Engineer: The target is the small ribosomal subunit protein bS6 from a Patescibacteria bacterium. What is its site like?

Analyst: It spans strands and adjoining loops, mixing hydrophobic and charged side chains. Every structure and outcome here is a computed prediction, not an assay result.

Engineer: The target sequence is: MDTVQRNYELTYILPGSLTDSEVAQLKTQVEQILKKFSAQVLKNEDWGRRPLAYTIVHEGKKQNDGVYTHVVFALEPSKAPALEREVYLSNVVMRHLLVVAEEVEEEVTPEA

The starting nanobody is: EVQLVESGGGLVQAGGSLRLSCVASGINIELSLMAWYRQPPGNERDWVATILDWNPRYADSVKGRFTVSRDNAKNTLYLQMNSLEPEDTATYYCWDFVAQIWGQGTLVTVSS

A model of the two together, with the target as the first chain:
Amino acid sequence: MDTVQRNYELTYILPGSLTDSEVAQLKTQVEQILKKFSAQVLKNEDWGRRPLAYTIVHEGKKQNDGVYTHVVFALEPSKAPALEREVYLSNVVMRHLLVVAEEVEEEVTPEA
Amino acid sequence: EVQLVESGGGLVQAGGSLRLSCVASGINIELSLMAWYRQPPGNERDWVATILDWNPRYADSVKGRFTVSRDNAKNTLYLQMNSLEPEDTATYYCWDFVAQIWGQGTLVTVSS
């Protein structure tokens, strides 16, 4: 059964004051949201713990650092608004950015 | 106070080039994840490009034609637009991910 899917990129920031173990727990919660919507994760990159360009107040606490994560996944486009709403309402992440990433064609290596 | 001010828009013939600028104040662009969006007339805002550090990402519709870059000394984000097409006609917005602040936009019109 063919389902039309499109690639998406989700970049999100977790509070930088969290321990690495707490960060892993929250990443798991984000992964569960992706799984709930049947998103097929293609790439999951840790972009690191780094200073924020702007202080974020999250759950009553000031955060000057964040842990950035970048996920590429395939998803049926009709599910994207609900997935993004759930990420927002969960309050797991301080910030998220969801963009449509069309298929990335790899360069063809010439045959000798 | 964080402000983003776009400039460099104008009327250009198809096949031409423009460079847009986004001057930031109140935020250190070097620490920022910055993006360009565009809103074609009568349509919703579309993602164009994102840059964190020196690692840009592009929407497929502009890949190979547009280049995002920044000059940290001038606290300025750039969008170099080459091989412009009438479909690139839009108001272009600069956006900061962490502060969630938009610029006021700069209009680009590409005539056939």

Numbering is sequential along each chain, with no antibody scheme. How do they meet?

Analyst: The binder's CDR1 rests on target Ala53. CDR2 covers target Trp47 and Tyr68, with binder Asp53 and Arg57 forming salt bridges to target Arg50 and Glu9, respectively. CDR3 lies against the target's Tyr54 loop and its strand from Arg95 to Leu97.

Engineer: What happens with p.Leu33Val/p.Ala99Tyr, in the binder's CDR1 and CDR3?

Analyst: Predicted binding is much weaker. Originally, binder Leu33 grazes target Thr11, Trp47 and Leu97, and binder Ala99 rests on target Tyr54. The candidate cannot be placed reliably, so neither replacement can be singled out. The starting design remains the template, the best so far, on which candidates are built.

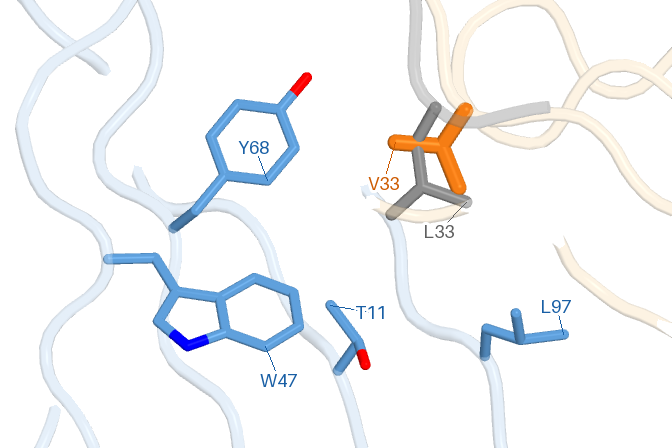
The p.Leu33Val replacement, old side chain gray and new orange, with target Thr11, Trp47, Tyr68 and Leu97 in blue. Dashes in these pictures mark polar contacts in a single prediction; only those that persist from model to model count as bonds in the text.

Engineer: And p.Leu31Lys/p.Val98Met, in the same loops?

Analyst: Again predicted binding is far weaker, and the template stays. Binder Leu31 contacts target Ala53, while binder Val98 nestles among target Leu52, Tyr54 and Ile56 and hydrogen-bonds through its backbone to target Arg95. Added charge or length might disturb this fit, but there is no dependable pose to show it.

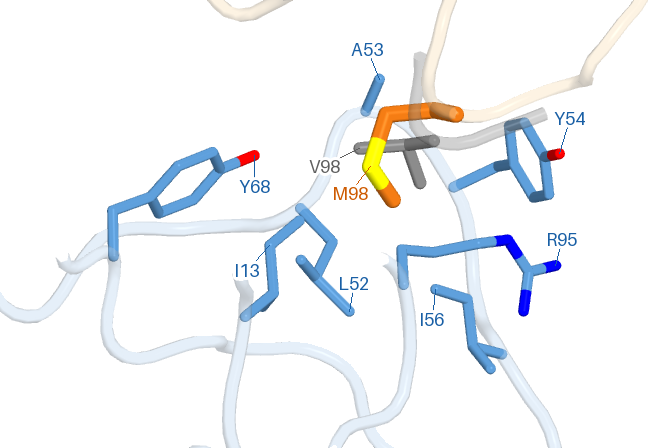
The p.Val98Met replacement near target Leu52, Tyr54, Ile56 and Arg95.

Engineer: What about p.Asn28Pro/p.Leu52Phe, in CDR1 and CDR2?

Analyst: Predicted binding is stronger, making this the template. Binder Pro28, like the asparagine, only brushes target Ala53. Binder Phe52 keeps leucine's contacts with target Trp47 and Tyr68 and adds target Arg50. A flat ring plausibly suits these aromatic and arginine neighbours, though proline could also help by stiffening its loop.

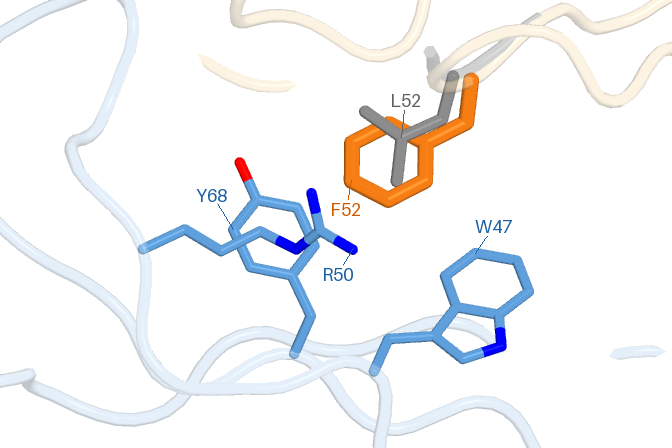
The p.Leu52Phe replacement beside target Trp47, Arg50 and Tyr68.

Engineer: How does p.Leu31Met in CDR1 fare?

Analyst: Predicted binding is essentially unchanged, so leucine stays. Methionine keeps the contact with target Ala53 and reaches target Pro51, while binder Asp60 loses a hydrogen bond to the backbone of target Glu103. Either nonpolar side chain seems acceptable here.

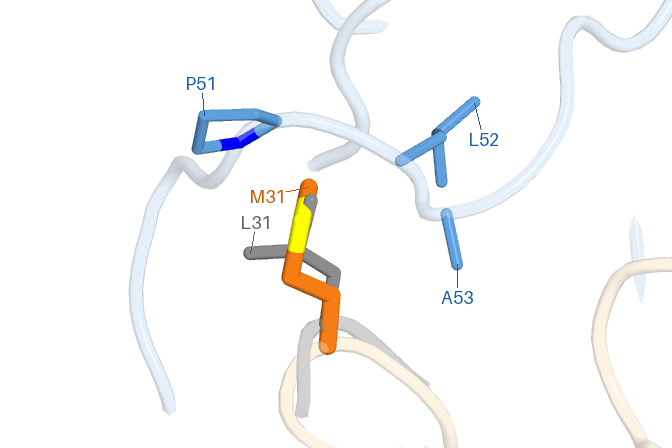
The p.Leu31Met replacement with target Pro51, Leu52 and Ala53.

Engineer: What of p.Ile27Val/p.Leu33Lys/p.Asp53Ser/p.Phe97Tyr, spread across the CDRs?

Analyst: This candidate has much weaker predicted binding and is dropped. In the template, Ile27 meets target Ala53, Leu33 skims target Thr11 and Leu97, Asp53 pairs with target Arg50, and Phe97 lies across the target's strands. Removing a salt-bridge partner or putting lysine beside nonpolar surface could be costly, but without a trustworthy pose the cause remains open.

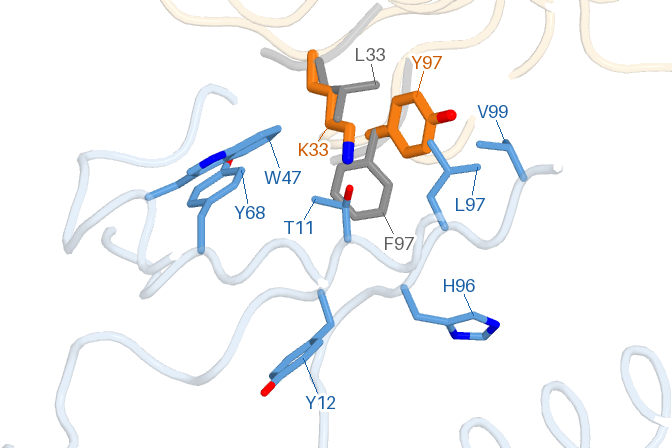
The p.Phe97Tyr/p.Leu33Lys replacements, overlaid on the template's pose, with target Thr11, Trp47, His96 and Leu97.

Engineer: What does p.Trp95Phe do in CDR3?

Analyst: It makes predicted binding weaker, so tryptophan stays. Binder Trp95 leans on target Leu97, whereas phenylalanine finds no lasting contact, probably because the smaller ring falls short. Binder Val98 also loses touch with target Leu52.

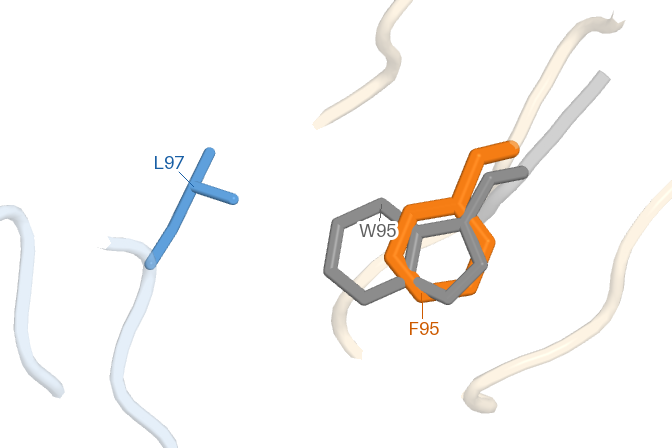
The p.Trp95Phe replacement with target Leu97.

Engineer: And p.Phe52Tyr in CDR2?

Analyst: Predicted binding comes out weaker, and the template keeps phenylalanine. Tyrosine still packs against target Trp47, Arg50 and Tyr68, and even adds a hydrogen bond to that arginine. The contacts don't explain the decline, though the hydroxyl may cost more to strip of water than its bond repays.

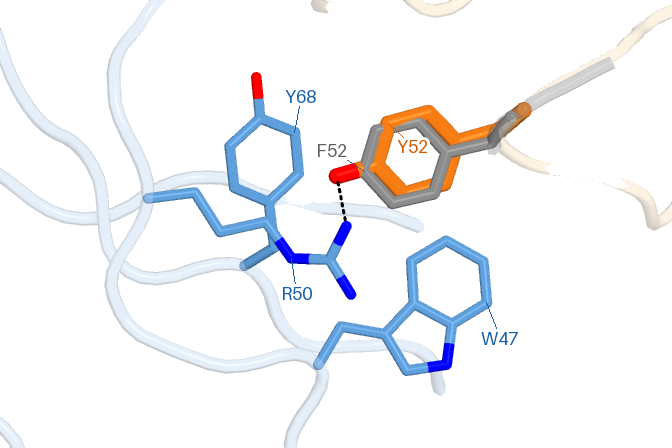
The p.Phe52Tyr replacement among target Trp47, Arg50 and Tyr68.

Engineer: How about p.Phe52Ile at that position?

Analyst: Isoleucine also gives weaker predicted binding and is set aside. It holds on to target Trp47 but loses target Arg50 and Tyr68, suggesting that a compact, branched side chain cannot span this patch as the ring does.

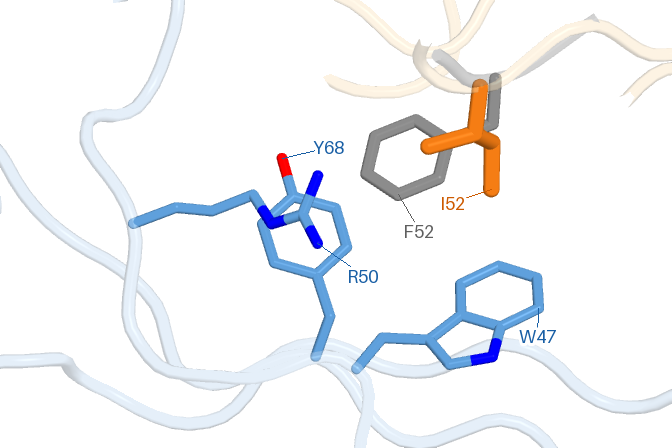
The p.Phe52Ile replacement with target Trp47, Arg50 and Tyr68.

Engineer: What comes of p.Pro28Phe/p.Thr50Val, in CDR1 and CDR2?

Analyst: Far weaker predicted binding, so neither is kept. Before and after, binder position 28 only grazes target Ala53, and binder position 50 only grazes target Leu97. These contacts offer no explanation; a change in the binder's own loop shape is one possibility.

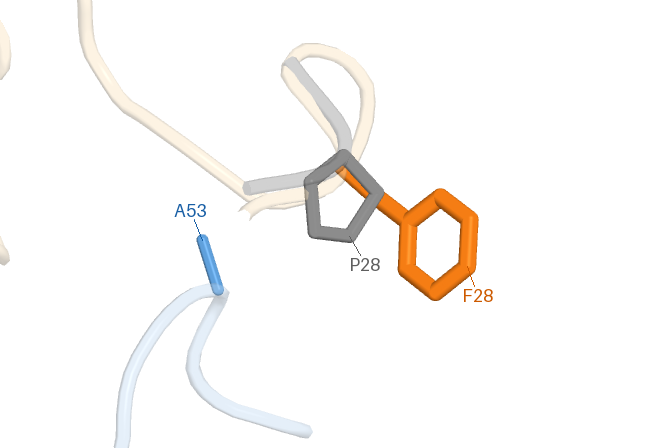
The p.Pro28Phe replacement near target Ala53.

Engineer: And p.Trp95Leu in CDR3?

Analyst: With leucine, predicted binding is weaker, and the template stands. The contact with target Leu97 disappears, and binder Lys63 comes away from target Glu102. As with phenylalanine, being hydrophobic seems insufficient without tryptophan's reach.

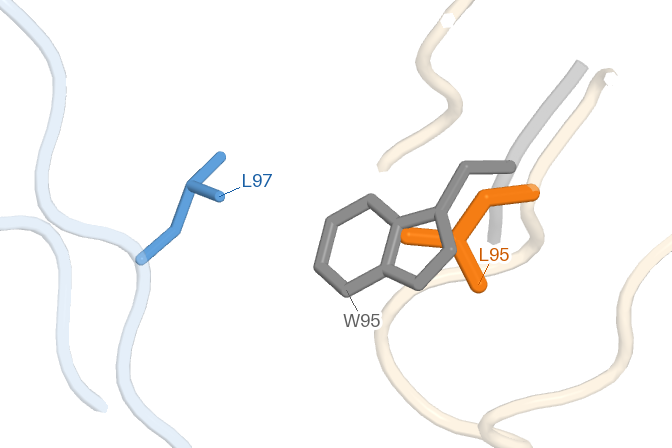
The p.Trp95Leu replacement with target Leu97.

Engineer: What happens with p.Phe97Leu, also in CDR3?

Analyst: Predicted binding is stronger, and this candidate becomes the template. Phenylalanine contacts target Thr11, Ile13, Arg95, His96 and Leu97, while the new leucine keeps only target Arg95 and Leu97. That narrower footprint doesn't explain the gain. Perhaps the ring fits awkwardly against the strands and leucine settles with less strain.

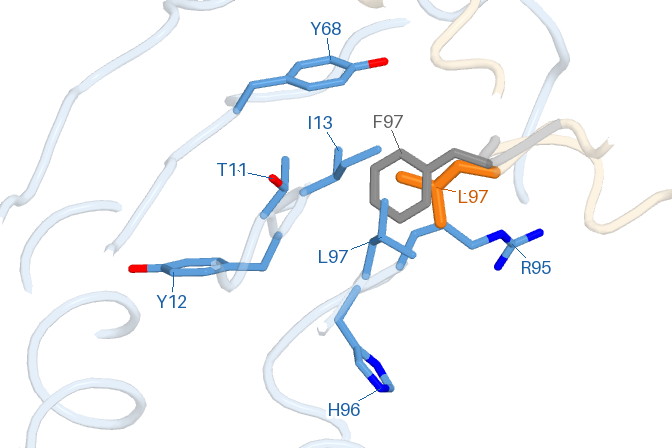
The p.Phe97Leu replacement facing target Thr11, Ile13, Arg95, His96 and Leu97.

Engineer: How does p.Pro28Asp/p.Phe52Leu/p.Asn55Gln/p.Ala99Val, across the CDRs, compare?

Analyst: Its predicted binding is weaker, so nothing carries forward. Binder Asp28 only skims target Ala53, against which the template's proline now packs. Binder Leu52 retains target Trp47 but loses target Arg50 and Tyr68. Binder Gln55 gives up a faint contact with target Trp47, and binder Val99, like alanine, meets target Tyr54. Losing the ring is a plausible contributor, given the isoleucine result there.

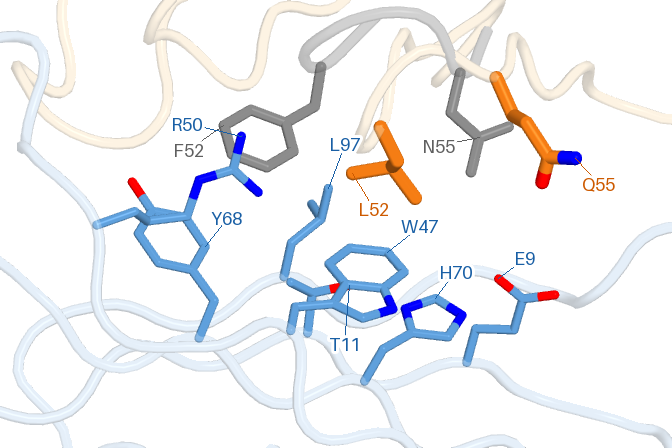
The p.Phe52Leu/p.Asn55Gln replacements near target Trp47, Arg50 and Tyr68.

Engineer: What about p.Val98Glu in CDR3?

Analyst: Glutamate makes predicted binding stronger and joins the template. Valine packs against target Leu52, Tyr54 and Ile56. Glutamate packs against target Leu52 and Ala53, keeps the backbone hydrogen bond to target Arg95, and adds hydrogen bonds to target Tyr68 and the backbone of target Ala53 and Tyr54. This seemingly hydrophobic pocket thus offers polar partners, which probably suit a carboxylate. Meanwhile, binder Leu33 gains contact with target Leu97, and binder Leu97 shifts from that residue to target Ile13.

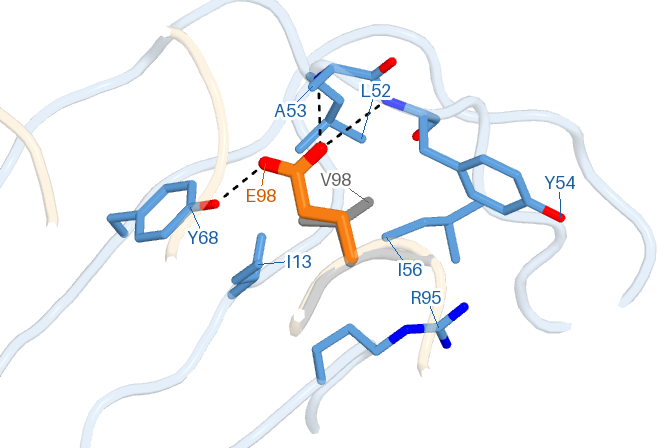
The p.Val98Glu replacement among target Leu52, Ala53, Tyr54, Tyr68 and Arg95.

Engineer: And p.Ile27Asn/p.Leu97Ile, in CDR1 and CDR3?

Analyst: Predicted binding is much weaker, leaving the template as it is. Binder Asn27 keeps isoleucine's contacts with target Ala53 and Tyr54 and adds a hydrogen bond to that alanine's backbone. Binder Ile97 keeps target Ile13 and Arg95 and adds target His96, while binder Pro28 loses its packing against target Ala53. These shifts hardly explain so large a drop. Burying a polar amide or branching closer to the backbone might be responsible.

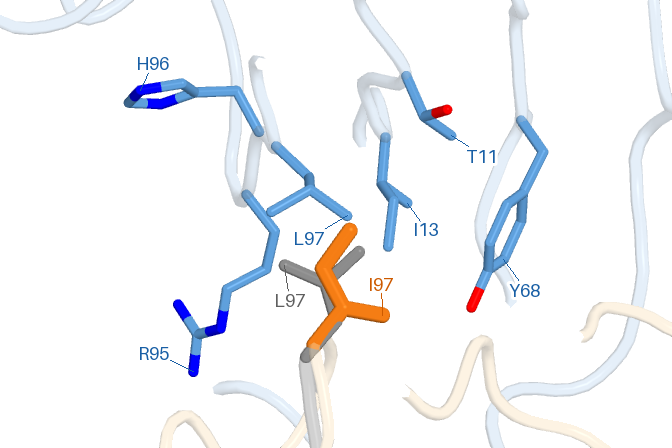
The p.Leu97Ile replacement beside target Ile13, Arg95 and His96.

Engineer: What does p.Gln100Glu do in CDR3?

Analyst: It leaves predicted binding about the same, and the template keeps glutamine. Both side chains lie against target Arg95, and glutamate adds a salt bridge to it. Competition from water may leave that charge pair little net benefit.

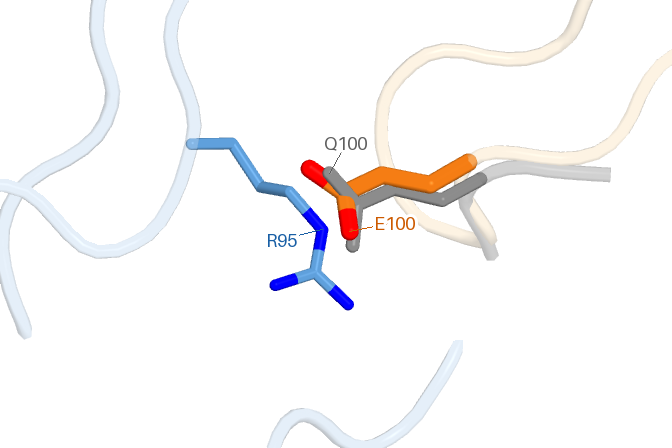
The p.Gln100Glu replacement with target Arg95.

Engineer: What about p.Ser32Ala/p.Asn55His/p.Pro56Ile/p.Gln100Glu, across the CDRs?

Analyst: Together they give stronger predicted binding and form the new template. Binder His55 packs against target Trp47, which asparagine only brushes, and binder Glu100 again forms its salt bridge with target Arg95. Binder Ala32 still grazes target Ala53 but no longer target Tyr68, and binder position 56 has no stable contact either way.

Elsewhere, binder Lys63 gains a salt bridge with target Glu102, although binder Asp60 brings a like charge near it. Binder Leu33 loses its packing against target Leu97, and binder Glu98 loses target Leu52 and its bond to the target's Ala53 backbone. Since p.Gln100Glu alone changes little, the other replacements probably matter, but none is isolated.

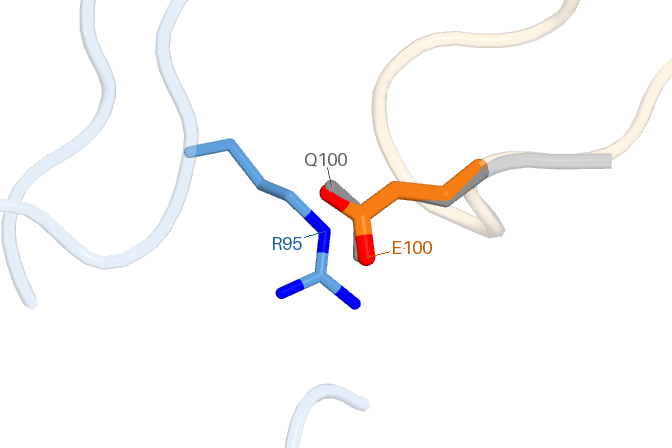
The p.Gln100Glu replacement in this candidate, beside target Arg95.

Engineer: How does p.Phe52Leu/p.Glu98Asp, in CDR2 and CDR3, fare?

Analyst: Predicted binding is far weaker, and both are discarded. Binder Leu52 still meets target Trp47, Arg50 and Tyr68. Binder Asp98 keeps the hydrogen bonds to target Tyr68 and Arg95 and gains contact with target Ala53. However, binder Trp95 loses target Leu97, and binder Leu97 loses target Ile13. The shorter acid may pull CDR3 out of position, though the missing ring could also count.

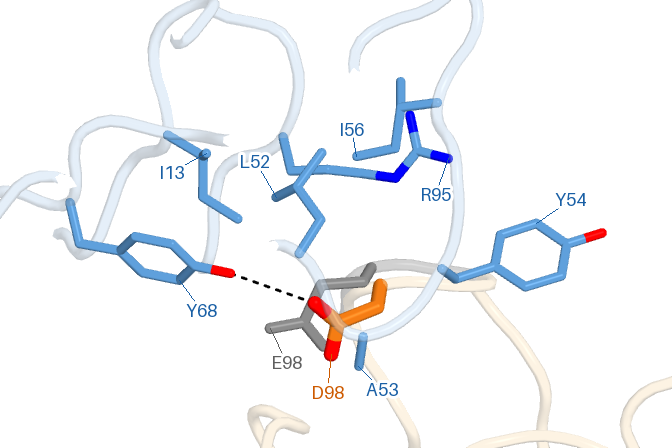
The p.Glu98Asp replacement near target Ile13, Ala53, Tyr68 and Arg95.

Engineer: Which design is best overall?

Analyst: The one carrying p.Asn28Pro/p.Ser32Ala/p.Leu52Phe/p.Asn55His/p.Pro56Ile/p.Phe97Leu/p.Val98Glu/p.Gln100Glu. Its predicted binding is much stronger than the starting design's, and its interface is modelled with confidence.

Its sequence is: EVQLVESGGGLVQAGGSLRLSCVASGIPIELALMAWYRQPPGNERDWVATIFDWHIRYADSVKGRFTVSRDNAKNTLYLQMNSLEPEDTATYYCWDLEAEIWGQGTLVTVSS

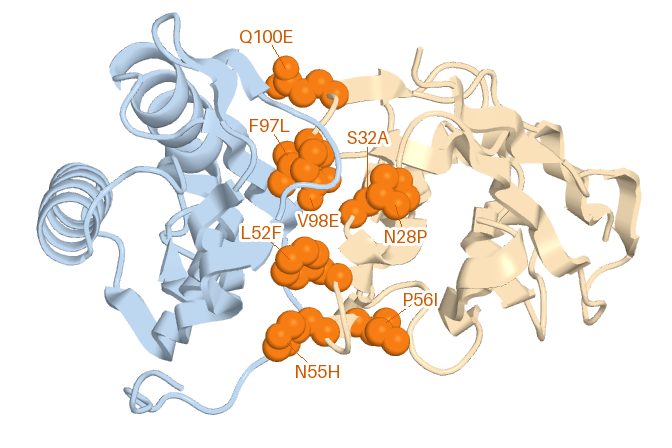
The whole final complex, target pale blue and binder pale orange, with side chains that differ from the start as orange spheres.

Engineer: So what does this target want from a binder?

Analyst: The clearest predicted preferences come from single replacements. At binder position 52, they favor phenylalanine across target Trp47, Arg50 and Tyr68. In the binder's CDR3, they favor tryptophan at 95 to reach target Leu97, leucine at 97 against the target's strands, and glutamate at 98 to hydrogen-bond with target Tyr68.

Around that core, the favored design sets nonpolar binder Ile27, Pro28 and Leu31 against target Ala53, and binder His55 against target Trp47. Binder Asp53, Arg57, Lys63 and Glu100 pair with target Arg50, Glu9, Glu102 and Arg95, respectively. The individual benefit of these surrounding contacts is not established.

The predictions argue against tyrosine or isoleucine at binder position 52, smaller hydrophobic residues at 95, and a return to phenylalanine at 97. Polar or charged replacements at binder positions 27, 31 and 33, and aspartate at 98, also warrant caution, though they appear only in combinations. An extra hydrogen bond or salt bridge does not by itself ensure stronger predicted binding; the side chain's size and shape apparently have to fit as well.